Side-chain substitutions in a minibinder against ribosomal protein bL21

The target was the bacterial large ribosomal subunit protein bL21, with the sequence: MHAVMETGGKQYRVTTGDVVQVEKCVGQVGDKVEIRSLLLLQDDQGVTVDPEQIKTAKVVGEILQQGRNRKVVVFKKKRRKNYRRTQGHRQAFTRLKILEIVK

The starting minibinder had the sequence: DKYARLIVQTLRWTLEYLLAEPDISTRRAIRILRMVYRYLQAKIRKIKSRRQRRRALRILRRAFKRFVREIRNA

The predicted pose of the binder on its target:
């Protein structure tokens, strides 16, 4: 069974057992999170996108890691004091293990 | 730009599942794809920037038309 879930304004295609990196979720390593914003479920019966059927579904994940990315910004022609605000912004992320997709 | 790419990715995933499903009728496949398309349209319409919203809607519509054609040609 696969699901397309939405969290942090982004979409993720997942199945049970996947490890995915998502926009930061609240919680500590070991906590379980439920994601109920789903767009699509796929199983051996086919694809489900009907909002009435999907609203009862959820994806259960476990937080494996809370961390931050480092973006590498290509050197620019000019360097100024305010210029540094556009370099190397660290984005917080959460690494989730997908435990279960509940229909 | 990156938002449009992510939204089209979701529509592409839907297409991939529909093309892989055995014995699905063309009509059912297009109906399902259109339901996802309408959902994505609604999300785009909430974008505040008029320019970003118009661009994203145009990209999504072009992708939807192309994917419908792929279903019909399968």
């Amino acid at each position: 069974m696969h699901a397309v879930m939405e969290t942090g304004g982004k979409q993720y295609r997942v199945t049970t057992g996947d490890v995915v990196q998502v926009e930061k979720c609240v919680g500590q390593v070991g906590d379980k999170v439920e994601i109920r914003s789903l767009l699509l479920l796929q199983d051996d019966q086919g694809v489900t996108v009907d909002p009435e059927q999907i609203k009862t579904a959820k994806v259960v994940g476990e937080i494996l890691q809370q961390g931050r990315n480092r973006k590498v910004v290509v050197f620019k022609k000019k360097r100024r004091k305010n210029y540094r605000r556009t370099q190397g912004h660290r984005q917080a992320f959460t690494r989730l293990k997908i435990l279960e997709i509940v229909k | 730009d990156k938002y449009a790419r992510l939204i089209v990715q979701t529509l592409r995933w839907t297409l991939e599942y529909l093309l892989a499903e055995p014995d699905i009728s063309t009509r059912r496949a297009i109906r399902i794809l259109r339901m996802v398309y309408r959902y994505l349209q609604a999300k785009i319409r909430k974008i505040k920037s008029r320019r970003q919203r118009r661009r994203a809607l145009r990209i999504l519509r072009r992708a939807f038309k192309r994917f419908v054609r792929e279903i019909r040609n399968a």

All structures and outcomes described here were computed rather than measured, and real binding may differ.

The first design introduced Lys43→Tyr into the second helix of the starting binder, which served as the template until a variant outranked it. Predicted affinity sank far below that of the template. Lys43 had lain against target Glu6 and formed a salt bridge with it, whereas the tyrosine variant could not be placed on the target with confidence. A neutral aromatic ring cannot pair with a carboxylate as lysine does, so the lost charge was a likely cause.

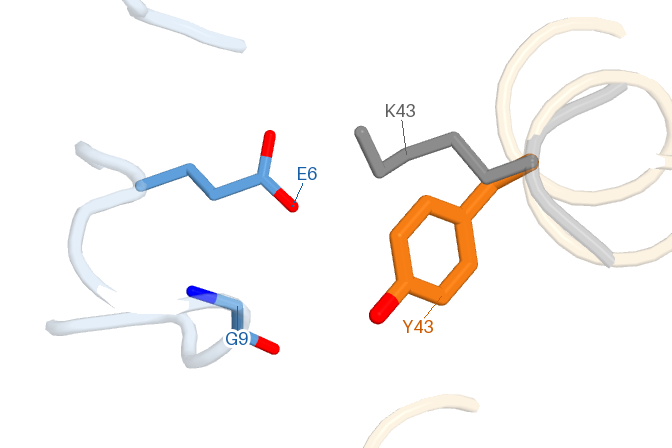
Lys43→Tyr, laid onto the template's pose near target Glu6 and Gly9, with the old side chain in gray, the new one in orange and target residues in blue. Throughout, dashed lines are the polar contacts of just the one model drawn; the description keeps to bonds found in a majority of the models.

The Glu16→His variant, altered in the first helix, was predicted to bind less strongly than the template. Glu16 had formed a salt bridge with target Arg13, and no reliable binding arrangement emerged for the variant. Histidine is mostly uncharged at neutral pH and was presumably a poorer partner for the positive guanidinium group.

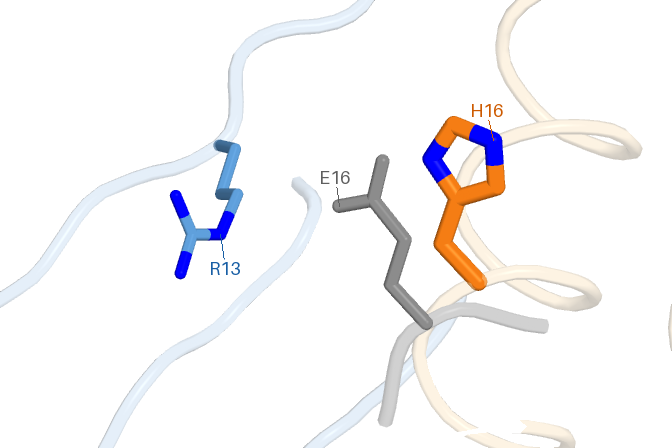
Glu16→His, shown with target Arg13.

With Ile7→Leu, also in the first helix, predicted binding stayed about where it was. Isoleucine had only grazed target Gln11, and leucine did the same. Neither isomer can hydrogen-bond to a glutamine through its side chain, which may explain why the exchange mattered so little. The template was retained.

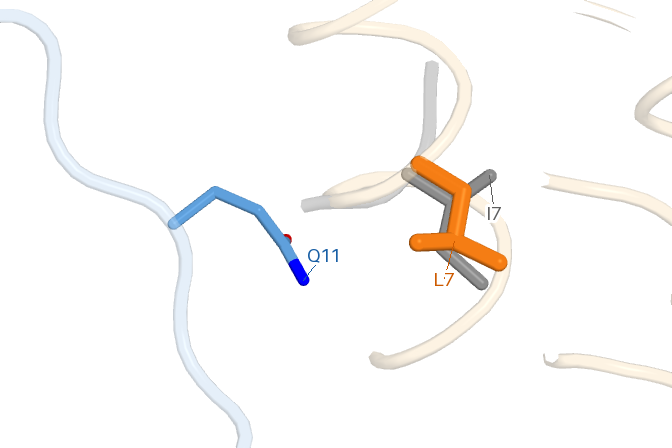
Ile7→Leu, shown with target Gln11.

Applied to the template, Tyr17→Leu disfavored binding in the prediction. From the first helix, the tyrosine had rested against target His2, Arg13, Leu40 and Gln42. The position of the leucine variant was uncertain, but a shorter, branched side chain seemed unlikely to cover this mixed polar and nonpolar patch as broadly as a ring.

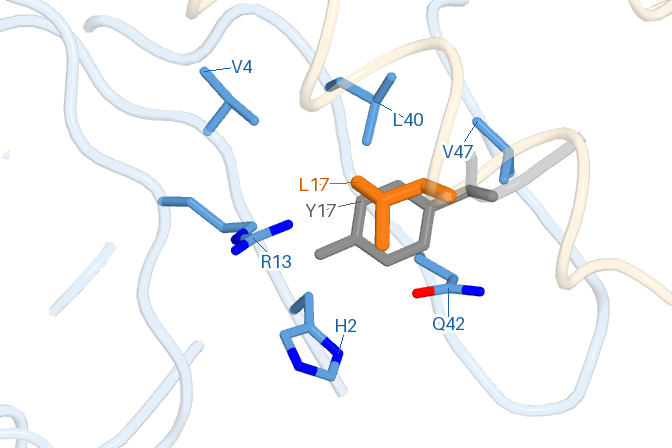
Tyr17→Leu among target His2, Val4, Arg13, Leu40, Gln42 and Val47.

The Tyr39→Phe variant's computed affinity fell below the template's. In the second helix, Tyr39 had hydrogen-bonded to target Glu6 while leaning on target Leu39, and the variant gave no dependable model of the complex. Because phenylalanine keeps the ring and lacks only the hydroxyl, the result suggested that a polar interaction was useful at this position.

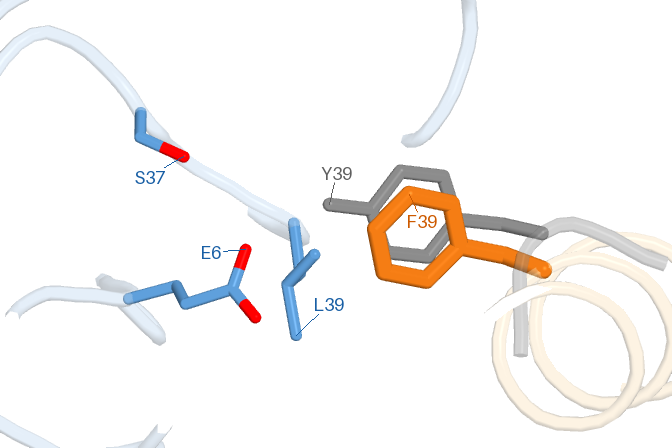
Tyr39→Phe near target Glu6, Ser37 and Leu39.

The Leu6→Met variant was expected to bind about as strongly as the template. Leu6, in the first helix, had made marginal contact with target Lys10 and Gln11, while methionine settled against Gln11. That closer fit was apparently not enough to matter in this background, and the substitution was not carried forward.

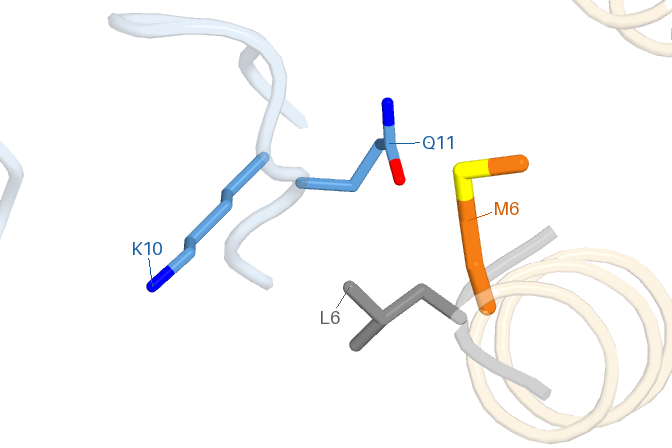
Leu6→Met beside target Lys10 and Gln11.

For Trp13→Tyr, predicted binding went down sharply. The tryptophan, midway along the first helix, had spread across target Val4, Gln11, Tyr12 and Arg13, and the variant could not be reliably positioned. An aromatic ring alone therefore appeared insufficient, and the larger surface of the indole was probably what suited this stretch of target strands.

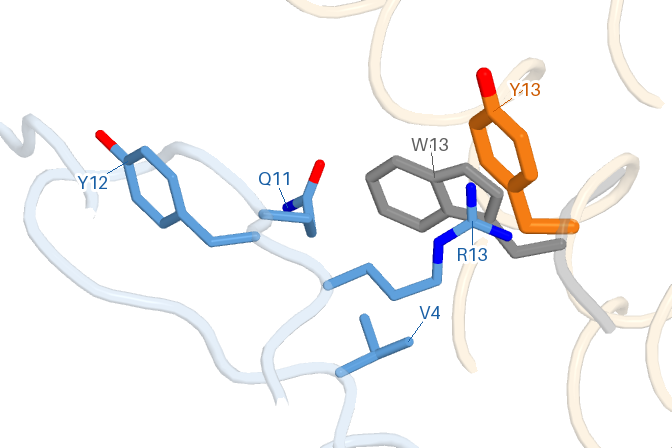
Trp13→Tyr, laid onto the template's pose, with target Val4, Gln11, Tyr12 and Arg13.

Introduced into the template, Tyr39→Arg was predicted to favor binding. Arginine kept the contact with target Leu39 but exchanged the hydrogen bond to target Glu6 for one to the backbone of target Leu38. Elsewhere, binder Leu6 closed against target Lys10, and binder Lys43 against target Leu39. Arginine's aliphatic stem and hydrogen-bonding tip plausibly supplied both packing and a polar anchor, where phenylalanine could offer only packing. This design became the template.

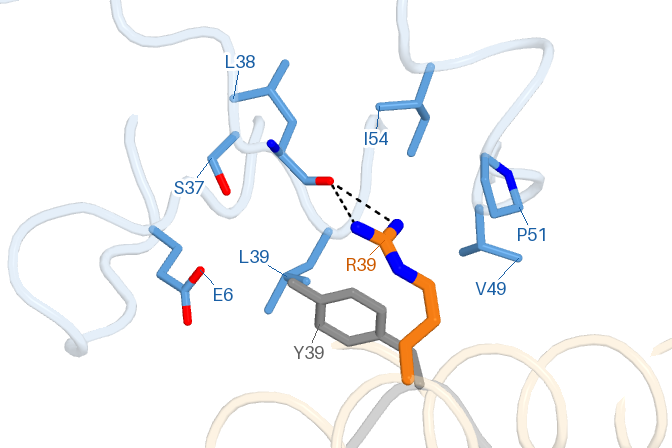
Tyr39→Arg with target Glu6, Ser37, Leu38, Leu39, Val49, Pro51 and Ile54.

In the Arg39 background, Tyr17→Leu left the modelled affinity far below the template's. Here the tyrosine had contacted target Val47 as well as His2, Arg13, Leu40 and Gln42, and the leucine variant again had no trustworthy placement. The change in the second helix did not seem to have relieved the dependence on this ring.

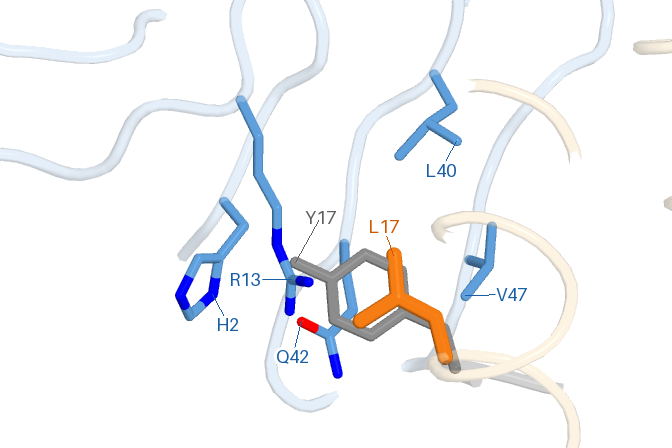
Tyr17→Leu among target His2, Arg13, Leu40, Gln42 and Val47.

The Trp13→Gln variant was predicted to bind much less strongly. In this template, Trp13 had lain on target Val4 and Arg13; how the variant would sit was unresolved. Glutamine retains a hydrogen-bond donor but little nonpolar surface, which again pointed to the broad face of the indole as the important feature.

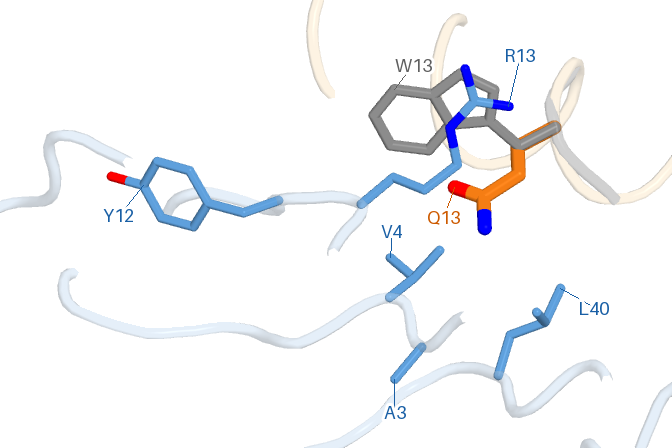
Trp13→Gln, laid onto the template's pose, with target Ala3, Val4, Tyr12, Arg13 and Leu40.

When Leu6→Met was made in the Arg39 template, predicted binding went up. Leucine had packed against target Lys10, whereas the longer, more flexible methionine reached both Lys10 and Gln11, and binder Thr10 gained a hydrogen bond to target Gln11. The same substitution had been neutral in the starting design, so its value appeared to depend on Arg39, perhaps through a small shift in how the binder sat. Met6 joined Arg39 in the template.

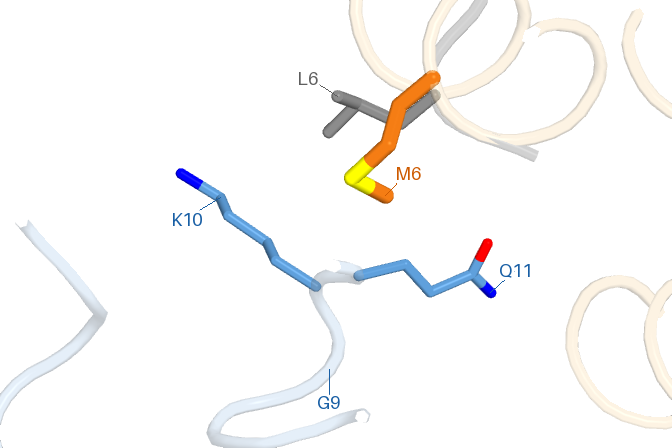
Leu6→Met beside target Gly9, Lys10 and Gln11.

Applied to this template, Ile7→His strongly favored computed binding. Where isoleucine had only brushed target Gln11, histidine formed a hydrogen bond with it. The design also gave up a hydrogen bond from binder Arg39 to the backbone of target Leu39, along with the contact between binder Lys43 and that leucine. The new polar pairing seemed to outweigh these losses, a reading consistent with the earlier neutral result for nonpolar leucine at position 7. His7 was carried forward with Met6 and Arg39.

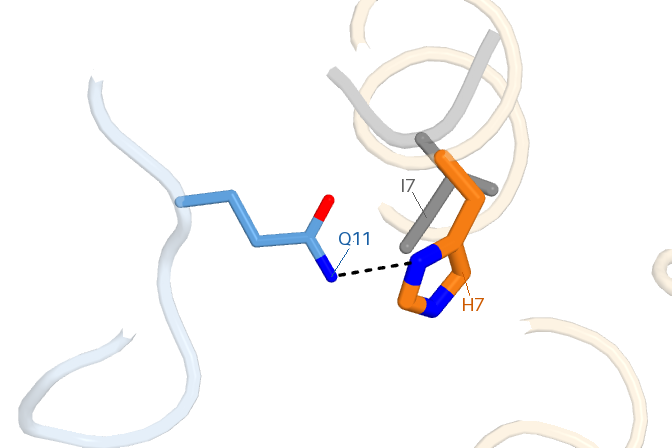
Ile7→His, shown with target Gln11.

With Leu40→Glu in the binder's second helix, predicted affinity dropped far below the template's. The leucine had been at the fringe of target Gln11 and Leu39, and glutamate hydrogen-bonded to Gln11. New contacts also linked binder Met6 to target Gly9 and binder Trp13 to target Tyr12. However, binder His7 lost its bond to target Gln11, binder Arg39 switched its backbone partner from target Leu38 to Leu39, and binder Lys43 no longer packed against target Glu6. The glutamate may have competed with His7 for the same partner while bringing a poorly compensated charge into the interface.

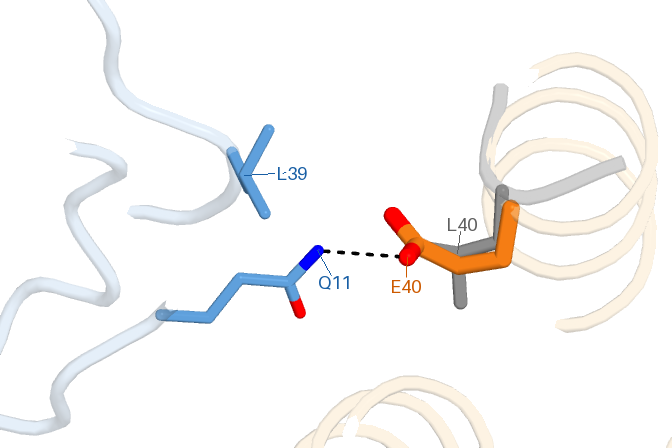
Binder Leu40→Glu near target Gln11 and Leu39.

The Glu21→Leu variant was modelled as binding about as strongly as the template. In the loop between the binder's helices, Glu21 had skimmed target Gln45, Gly46 and Val47. Leucine made firmer contact with Gly46, but binder Tyr17 lost its contact with target Val47. The gain and loss may have cancelled, and the substitution was not kept.

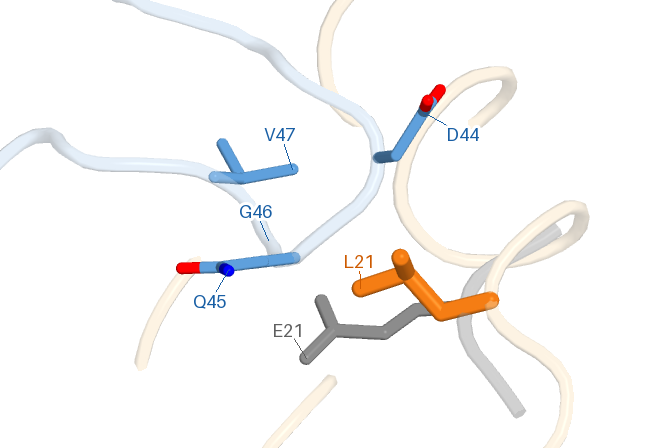
Glu21→Leu beside target Asp44, Gln45, Gly46 and Val47.

For Tyr17→Leu in the template carrying Met6, His7 and Arg39, predicted binding fell steeply. Tyrosine had spanned target His2, Arg13, Leu40, Gln42 and Val47, of which leucine retained only Gln42. Binder Met35 also parted from target Asp50, although binder Trp13 gained contact with target Tyr12. The shrunken footprint supported the inference that leucine was too small for this site in every background examined.

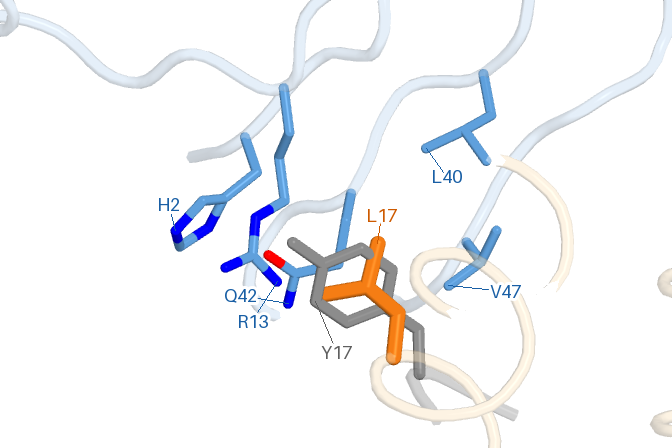
Tyr17→Leu with target His2, Arg13, Leu40, Gln42 and Val47.

Placed in the template, Lys43→His heavily disfavored binding in the prediction. The packing and salt bridge with target Glu6 gave way to glancing contacts with target Glu6 and Leu39. The first helix loosened as well, with binder Thr14, Tyr17 and Leu18 losing contact with target Leu40, Arg13 and Val47, respectively. Histidine probably lacked both the reach and the stable positive charge of lysine.

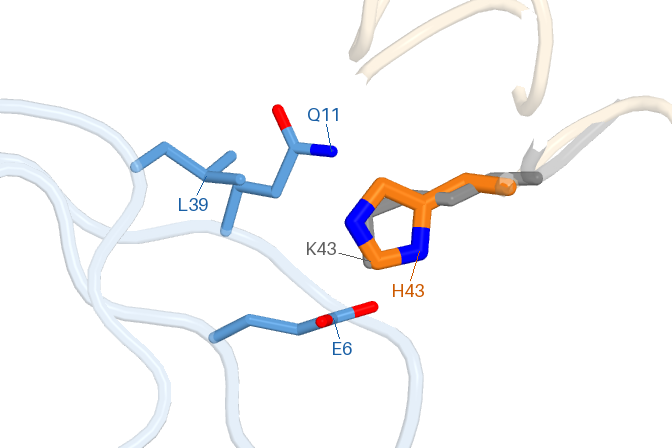
Lys43→His near target Glu6, Gln11 and Leu39.

The Lys43→Ala variant's expected affinity lay far below the template's. Alanine made no persistent contact with the target in place of the Glu6 salt bridge, and binder Thr14 and Leu18 again separated from target Leu40 and Val47. Since a small residue failed here along with tyrosine and histidine, the missing lysine interaction was a likelier explanation than crowding by a ring.

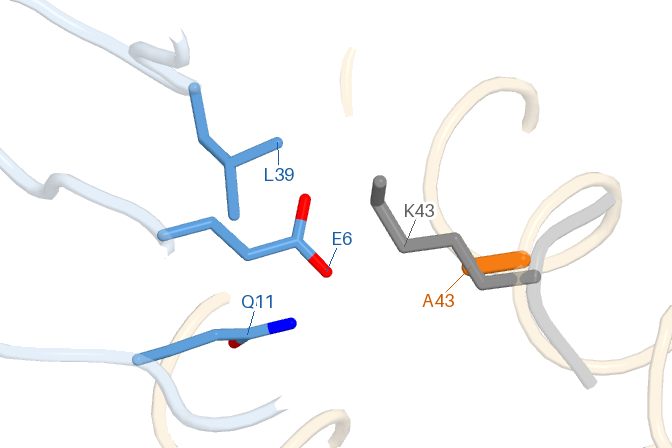
Lys43→Ala near target Glu6, Gln11 and Leu39.

The best design overall combined Leu6→Met, Ile7→His and Tyr39→Arg. It ranked far above the starting design in predicted binding, and its interface was modelled with confidence. Its sequence was: DKYARMHVQTLRWTLEYLLAEPDISTRRAIRILRMVYRRLQAKIRKIKSRRQRRRALRILRRAFKRFVREIRNA

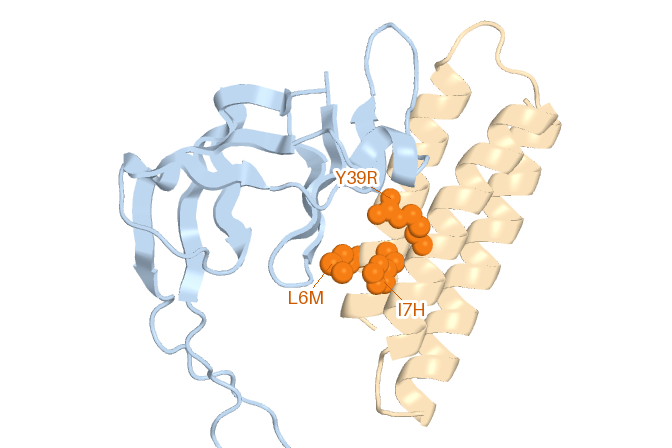
The whole final complex, with the target in pale blue, the binder in pale orange and the side chains that differ from the start as orange spheres.

Taken together, the predictions favored a first helix that laid large aromatic side chains on the target's strands: tryptophan at position 13 against target Val4 and Arg13, and tyrosine at 17 across target His2, Arg13, Leu40 and Gln42, extending to Val47 in a loop. Target Gln11 was best served by hydrogen bonds from binder His7 and Thr10, with Met6 packing alongside once Arg39 was present. In the second helix, the predictions favored a long, positively charged residue at 43 to pair with target Glu6, and a residue at 39 able both to pack and to donate a hydrogen bond, as arginine did with target Leu39, Pro51 and the Leu38 backbone. Binder Thr14 and Leu18 on target Leu40 and Val47, and binder Ile32, Met35 and Val36 around target Val49, completed the interface, although none of these was varied.

The predictions disfavored smaller side chains at binder positions 13 and 17, loss of the charge at 43, a purely nonpolar ring at 39 and glutamate at 40. They also disfavored replacing binder Glu16 with histidine in the starting design, although its salt bridge to target Arg13 was not among the final contacts. An added contact did not by itself improve predicted binding, and its value appeared to depend on what happened across the rest of the interface.